Biochemist: The target is a bacterial DNA topoisomerase type IA zinc finger domain-containing protein.

Target sequence: MKRKSNRGKVWNPRGTSGQVRCHCGCPAVLRSAEGICRTYRPGAKVYVCSGYPACDSFVMAHPGTLEPMGTLAPPGLRRLRYEAHQQFDQLHKSGLMTRREAYQWLSYTTQAPMSHAHIGHLGEYYCRVVIRESRKLLAQRTGAA

Starting minibinder: MPEFEKFFKKNAIKVLEEYLKRRGKPFEKFGFYPSPKVALLALEVPYHNATPEERKELEELAK

Folding the sequences together gives this model.
């Protein structure tokens, strides 16, 4: 069996050349988070759209591996992802479900396999879905509408 | 939500599985099999976001 890695397929965010690209079509540049992000850990790196500042899209890189933590996002999507993170985290922190159950729920809710069930991969639509549905589940614990 | 739970609680896994299969997303594509609890919680999303036709489909699957 000759199995090709999925990293070489059309869905690979790096493409066949391994280059990370912005949704606007421009390649991303890996650089220091200084001057780009308001808050960051010392030494943090980000993938920034090469069209910056006209295209103000970026995503943090994982420490060590420097893989992108998701897709590059403009300010509006970054705000939605932040809010989605806050609400989603409460699903397990509140005790409603375990952490494992929360990620399984996220996988079905965003119709993505577990390997892609991360808020950093969500567009605006699914961020709004996650925010709304997480809030609804959490509200049921208190009886609030 | 008490009505949702009463309607789907018994068949949550079956309903979720059929709903997703019809959309080309069998459980195998997600990489895990849900517990009854996770399946029920997950079904709330399509149910509340469904068109009238999709909501009717979910209800028929629960029969």
């Amino acid at each position: 069996m000759k199995r090709k890695s999925n990293r070489g397929k059309v869905w690979n965010p790096r493409g066949t050349s391994g280059q990370v690209r912005c949704h606007c079509g421009c390649p991303a540049v890996l650089r220091s988070a200084e001057g780009i992000c308001r808050t960051y850990r010392p030494g943090a790196k980000v993938y920034v759209c090469s069209g910056y500042p006209a295209c103000d899209s970026f995503v943090m890189a994982h420490p060590g591996t420097l893989e992108p933590m998701g897709t590059l996002a403009p300010p509006g999507l970054r705000r939605l992802r932040y809010e989605a993170h806050q609400q989603f985290d409460q699903l397990h922190k509140s005790g409603l479900m375990t952490r494992r159950e929360a990620y399984q729920w996220l996988s079905y809710t965003t119709q993505a396999p577990m390997s892609h069930a991360h808020i950093g991969h969500l567009g605006e639509y699914y961020c709004r879905v996650v925010i709304r549905e997480s809030r609804k589940l959490l509200a049921q614990r208190t009886g609030a509408a | 939500m008490p009505e949702f739970e009463k309607f789907f609680k018994k068949n949550a896994i079956k309903v979720l599985e059929e709903y997703l299969k019809r959309r080309g997303k069998p459980f195998e594509k997600f990489g895990f099999y849900p517990s009854p609890k996770v399946a029920l919680l997950a079904l709330e999303v399509p149910y509340h976001n469904a068109t009238p036709e999709e909501r009717k489909e979910l209800e028929e699957l629960a029969k």

Structural biologist: All the structures and binding effects we discuss are computed predictions, not measurements.

Biochemist: What happens with alanine in place of Phe30 and threonine in place of Pro34, both in a binder loop?

Structural biologist: The variant is predicted to bind far more weakly, with no reliable placement on the target. Phe30 normally rests against the target's Ser107, Tyr108, Gln111 and Ala112, while Pro34 meets Tyr108. Losing both rings probably strips away hydrophobic contact, though their effects cannot be separated.

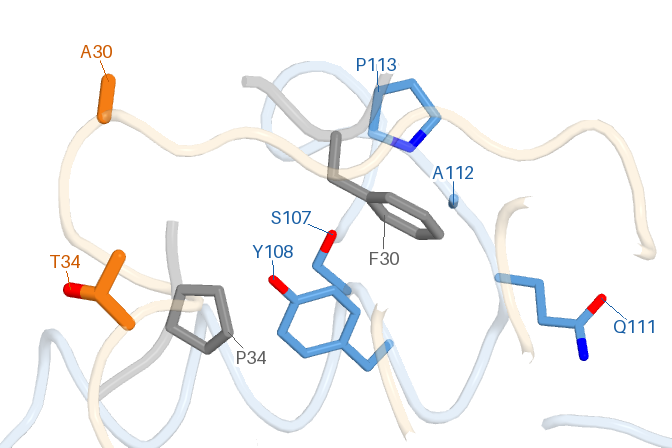
Alanine in place of Phe30 and threonine in place of Pro34, overlaid on the earlier pose near target Tyr108 and Gln111, with old side chains gray, new ones orange and target residues blue. Each close-up shows one of several predicted models, with close polar atoms joined by dashes; a bond that most other predictions lack is treated as absent in the text.

Biochemist: And arginine in place of Tyr33, in that loop?

Structural biologist: This is predicted to be beneficial and becomes the best design so far. Tyrosine grazes the target's Gln104 and Tyr108, and arginine grazes only Tyr108, so the contacts leave the gain unexplained.

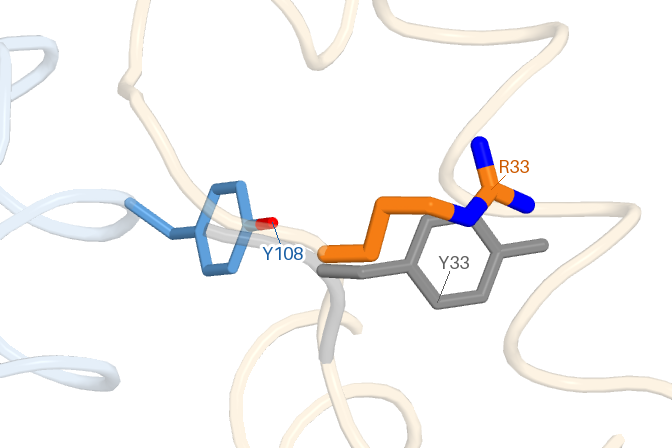
Arginine in place of Tyr33, beside target Tyr108.

Biochemist: What about methionine in place of Lys37, in the binder's third helix?

Structural biologist: Much weaker binding is predicted, so lysine stays. It forms a salt bridge with the target's Glu101 and a hydrogen bond to the backbone of Leu96. Methionine lies against target Met97 and Glu101 but makes neither bond, suggesting that the charged tip matters.

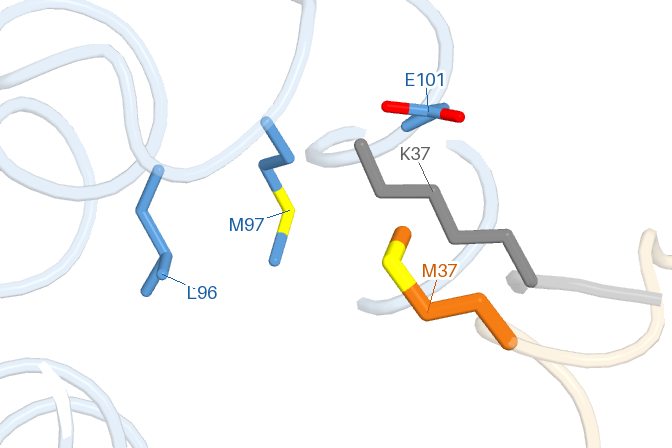
Methionine in place of Lys37, with target Leu96, Met97 and Glu101.

Biochemist: Suppose we combine aspartate in place of Leu16, leucine in place of Phe30 and isoleucine in place of Arg33?

Structural biologist: That is predicted to be strongly deleterious, leaving no trustworthy pose. Leu16, in the second helix, and Phe30 both normally cover the target's Tyr108, which Arg33 only skims. Introducing charge and removing a ring could each disturb that cover, but no single replacement can be blamed.

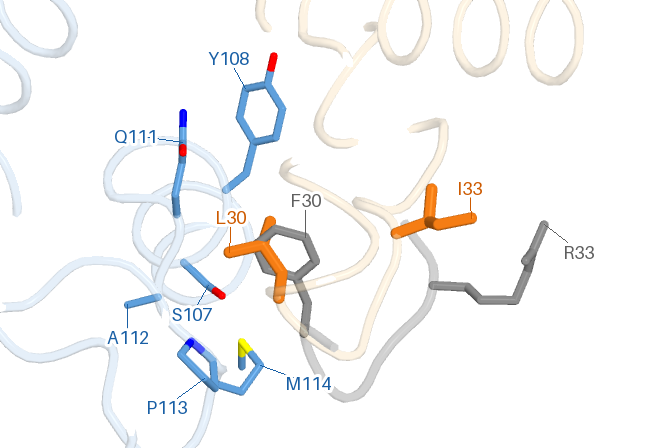
Leucine in place of Phe30 and isoleucine in place of Arg33, near target Ser107, Tyr108 and Gln111.

Biochemist: How about glutamine in place of Met1, at the binder's N-terminus, with arginine in place of Pro46, in the third helix?

Structural biologist: The pair is predicted to bind more tightly and is carried forward. Neither original residue holds a lasting target contact, nor does the glutamine, but Arg46 hydrogen-bonds to the backbone of target Tyr108. The binder's His48 also gains a hydrogen bond to target Glu133. Removing proline may steady the helix, although this variant cannot apportion credit.

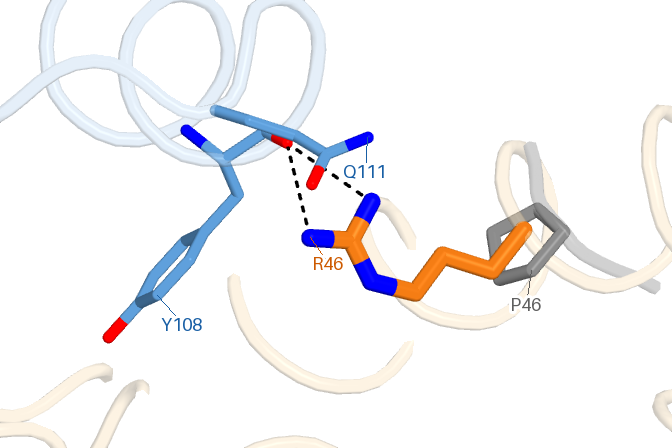
Arginine in place of Pro46, with target Tyr108 and Gln111.

Biochemist: What of glutamate in place of Leu20, phenylalanine in place of Leu41 and aspartate in place of His48?

Structural biologist: Together they are predicted to be neutral and are not kept. Glu20, in the second helix, largely gives up leucine's contact with target Tyr108. In the third helix, Phe41 retains contact with target Leu137 and adds Leu96 and Met97. Asp48 trades hydrogen bonds to the target's Glu133 and Lys136 for a salt bridge with Lys136, but sits near the like-charged Glu133. Gains and losses may cancel.

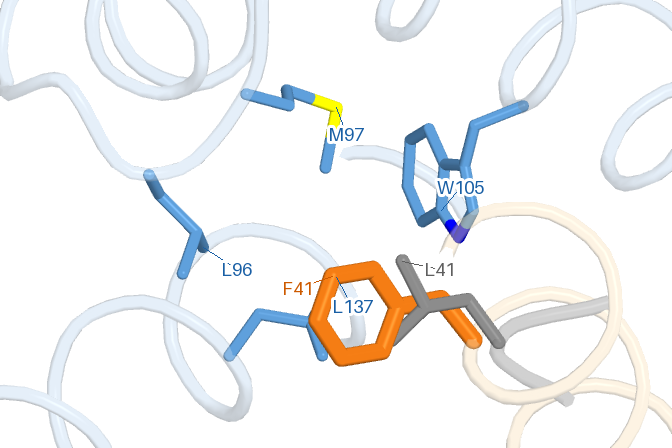
Phenylalanine in place of Leu41, among target Leu96, Met97, Trp105 and Leu137.

Biochemist: And phenylalanine in place of Leu16, asparagine in place of His48 and lysine in place of Arg55?

Structural biologist: Tighter binding is predicted, making this the best design so far. Phe16 meets target Tyr108 as leucine does, perhaps with a broader surface. Asn48 keeps the hydrogen bond to target Glu133 but loses the one to Lys136. Position 55, in the fourth helix, makes no steady contact either way. The binder's Phe32 also gains a backbone hydrogen bond to Tyr108. The credit belongs to the set.

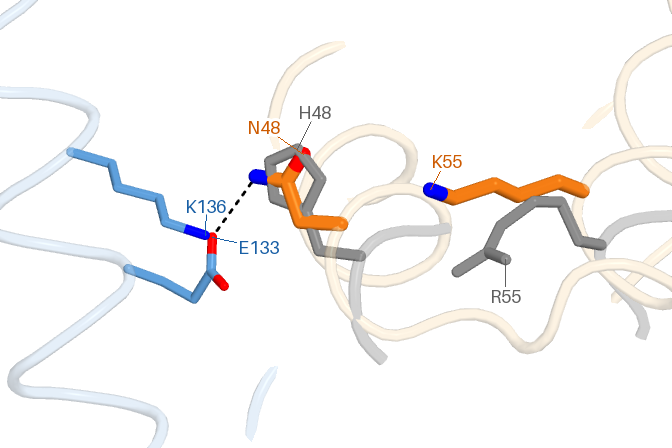
Asparagine in place of His48 and lysine in place of Arg55, with target Glu133 and Lys136.

Biochemist: What does phenylalanine in place of Glu5 do, in the first helix?

Structural biologist: It is predicted to be neutral, so glutamate stays. Glu5 has no stable partner on the target, and the ring merely brushes the target's Gln140, probably burying little surface.

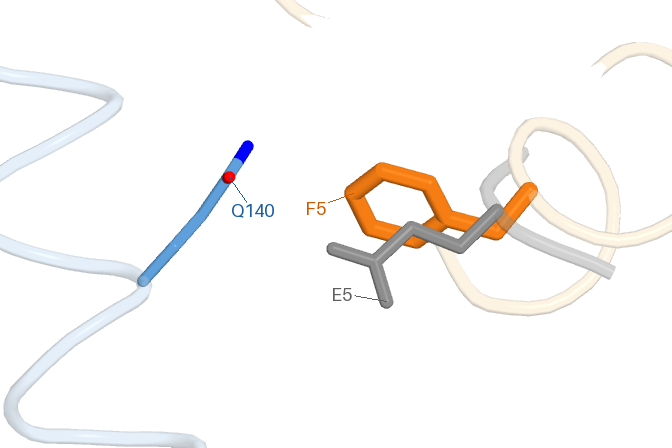
Phenylalanine in place of Glu5, near target Gln140.

Biochemist: And phenylalanine in place of Glu5 together with phenylalanine in place of Lys29, a loop residue?

Structural biologist: This variant is predicted to bind far more weakly and is dropped. Phe5 again brushes target Gln140, while Phe29 sits against target Pro113, which lysine hardly reaches. Since Phe5 alone is neutral, Phe29 appears costly in this setting, though its contacts do not show why.

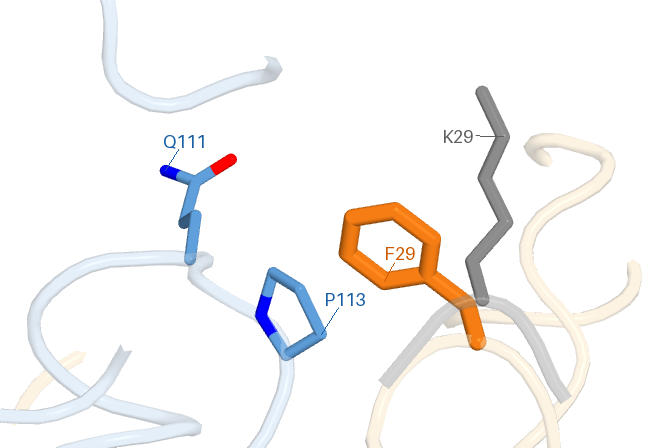
Phenylalanine in place of Lys29, with target Gln111 and Pro113.

Biochemist: What about arginine in place of Lys25, in the same loop, with phenylalanine in place of Lys29?

Structural biologist: The combination is predicted to be strongly deleterious. Phe29 now contacts the target's Tyr108, Ala112 and Pro113, but Arg25 loses lysine's hydrogen bond to target Gln111. Added hydrophobic contact evidently does not guarantee a gain, and we keep both lysines.

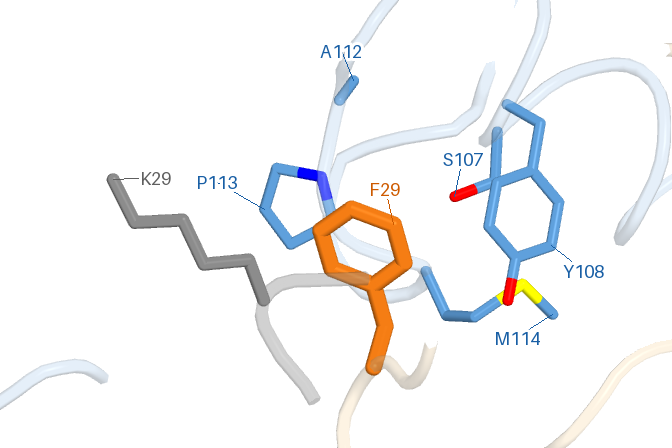
Phenylalanine in place of Lys29, with the old binder overlaid on the new pose near target Tyr108, Ala112 and Pro113.

Biochemist: Take arginine in place of Lys6, phenylalanine in place of Lys29 and alanine in place of Leu40.

Structural biologist: Little change in binding is predicted, and the best design so far stands. Phe29 meets target Pro113, and the binder's Lys25 loses its hydrogen bond to target Gln111. Positions 6 and 40, in the first and third helices, lack steady target contacts before and after, so any compensation is presumably indirect.

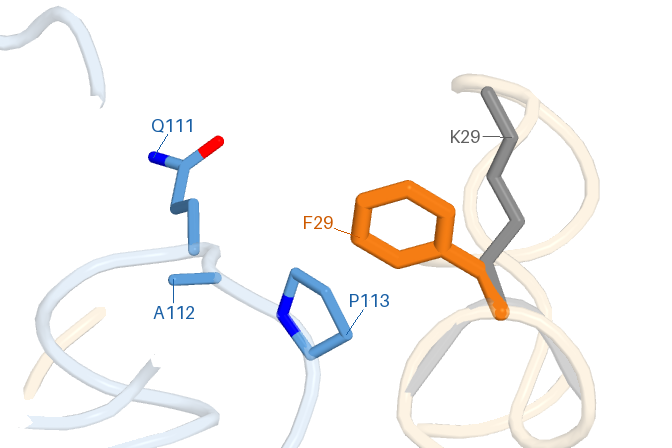
Phenylalanine in place of Lys29, beside target Gln111, Ala112 and Pro113.

Biochemist: And serine in place of Glu60, in the fourth helix?

Structural biologist: That is predicted to be neutral and is not adopted. Neither side chain engages the target.

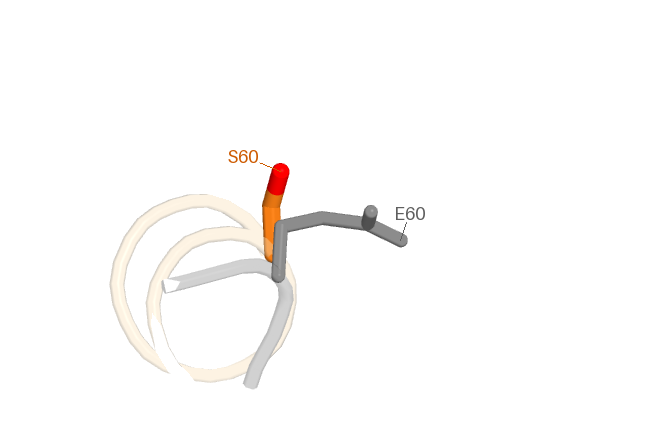
Serine in place of Glu60, with no target residue close enough to draw.

Biochemist: How do phenylalanine in place of Glu5, phenylalanine in place of Lys29 and alanine in place of Leu40 fare?

Structural biologist: They are predicted to bind about as well as the best design so far, which stays. Phe29 lies against target Ala112 and Pro113, while Phe5 and Ala40 make no lasting contact. Only Ala40 distinguishes this from the much weaker variant with both phenylalanines, so it seems to offset their cost, possibly through the binder's own packing.

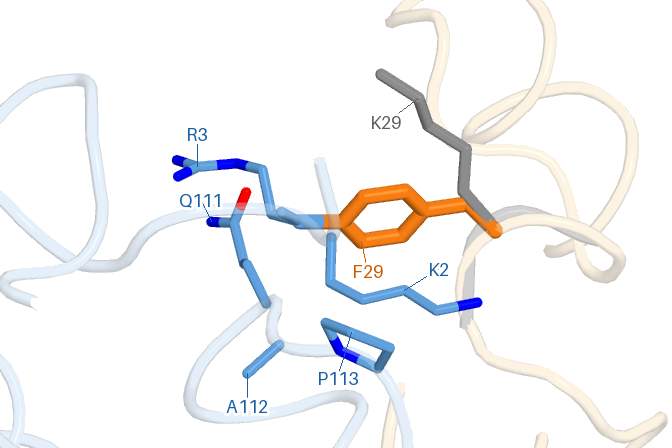
Phenylalanine in place of Lys29, near target Gln111, Ala112 and Pro113.

Biochemist: What about tyrosine in place of Arg33, leucine in place of Pro34 and lysine in place of Asn48?

Structural biologist: Far weaker binding is predicted, without a dependable pose. The variant reverses the beneficial replacement at 33, removes the proline resting on target Tyr108 and replaces the asparagine bonded to target Glu133. Proline may also hold the loop's shape, but the causes are entangled.

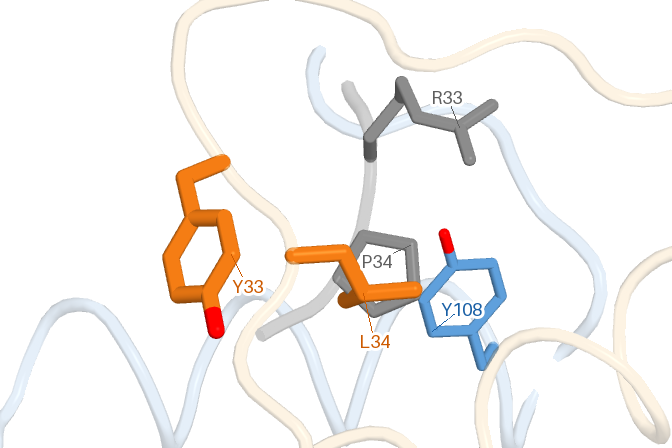
Tyrosine in place of Arg33 and leucine in place of Pro34, overlaid on the earlier pose beside target Tyr108.

Biochemist: And threonine in place of Arg46?

Structural biologist: It is predicted to be deleterious, so arginine remains. Arg46 reaches the target's Tyr108 backbone and lies along Gln111, whereas the shorter threonine holds neither contact. This suggests that arginine contributes more than the mere absence of proline.

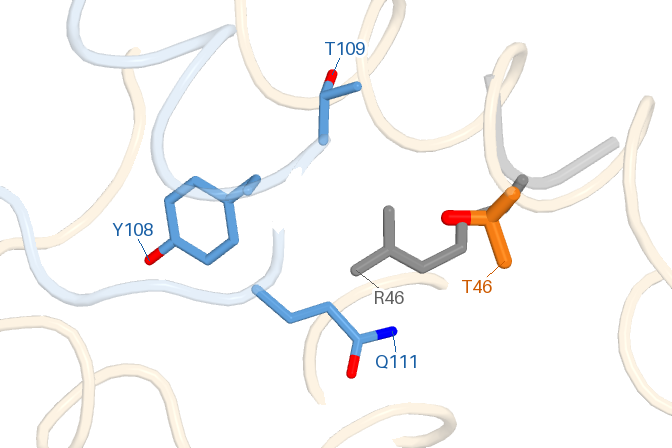
Threonine in place of Arg46, with target Tyr108, Thr109 and Gln111.

Biochemist: What happens with phenylalanine in place of Leu20 and tryptophan in place of Leu41?

Structural biologist: The pair is predicted to bind more weakly and is set aside. Phe20 contacts target Gln111 instead of Tyr108. Trp41 reaches beyond target Leu137 to Leu96, Met97 and Glu101, while the binder's Lys37 loses its hydrogen bond to Leu96. The bulky ring may crowd that lysine, though either replacement could contribute.

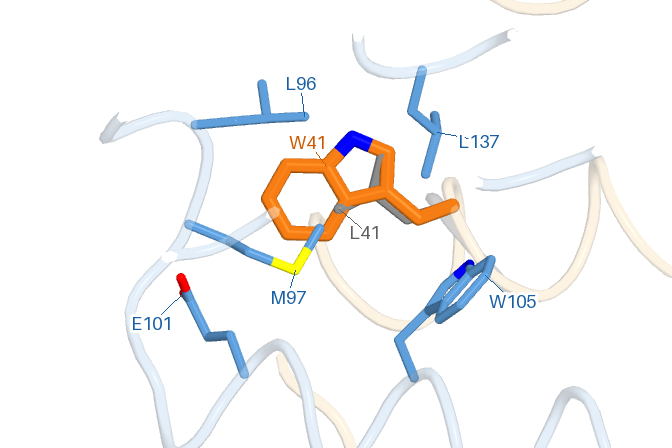
Tryptophan in place of Leu41, among target Leu96, Met97, Glu101, Trp105 and Leu137.

Biochemist: Which design is best overall?

Structural biologist: The one carrying Gln1, Phe16, Arg33, Arg46, Asn48 and Lys55. It is predicted to bind much more tightly than the start, with a confidently modelled interface.

Final sequence: QPEFEKFFKKNAIKVFEEYLKRRGKPFEKFGFRPSPKVALLALEVRYNNATPEEKKELEELAK

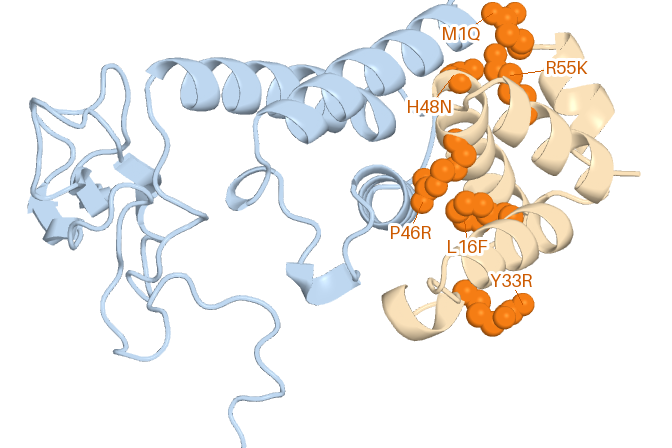
The final complex, with the target pale blue, the binder pale orange and side chains differing from the start as orange spheres.

Biochemist: So what does this target want from a binder?

Structural biologist: The predictions favor a hydrophobic cradle around the target's Tyr108, built from the binder's Phe16, Leu20, Phe27, Phe30, Phe32, Pro34, Val38 and Ala42. Binder Leu41 and Val45 add nonpolar contact with target Leu137 and Trp105.

Around that core, they favor long, positive side chains: the binder's Lys37 for target Glu101 and the Leu96 backbone, and Arg46 for the Tyr108 backbone. Arginine is also preferred to tyrosine at 33. Binder Lys25, Glu44, Asn48 and Asn49 supply hydrogen bonds to the target's Gln111, Gln140, Glu133 and Arg132.

They argue against removing the charge at binder position 37 or shortening 46 and, less certainly, against losing Phe30 or Pro34 or enlarging 20 and 41 together. Phenylalanine at 29 is best avoided, as it appears tolerated only alongside Ala40 and brings no predicted gain even then.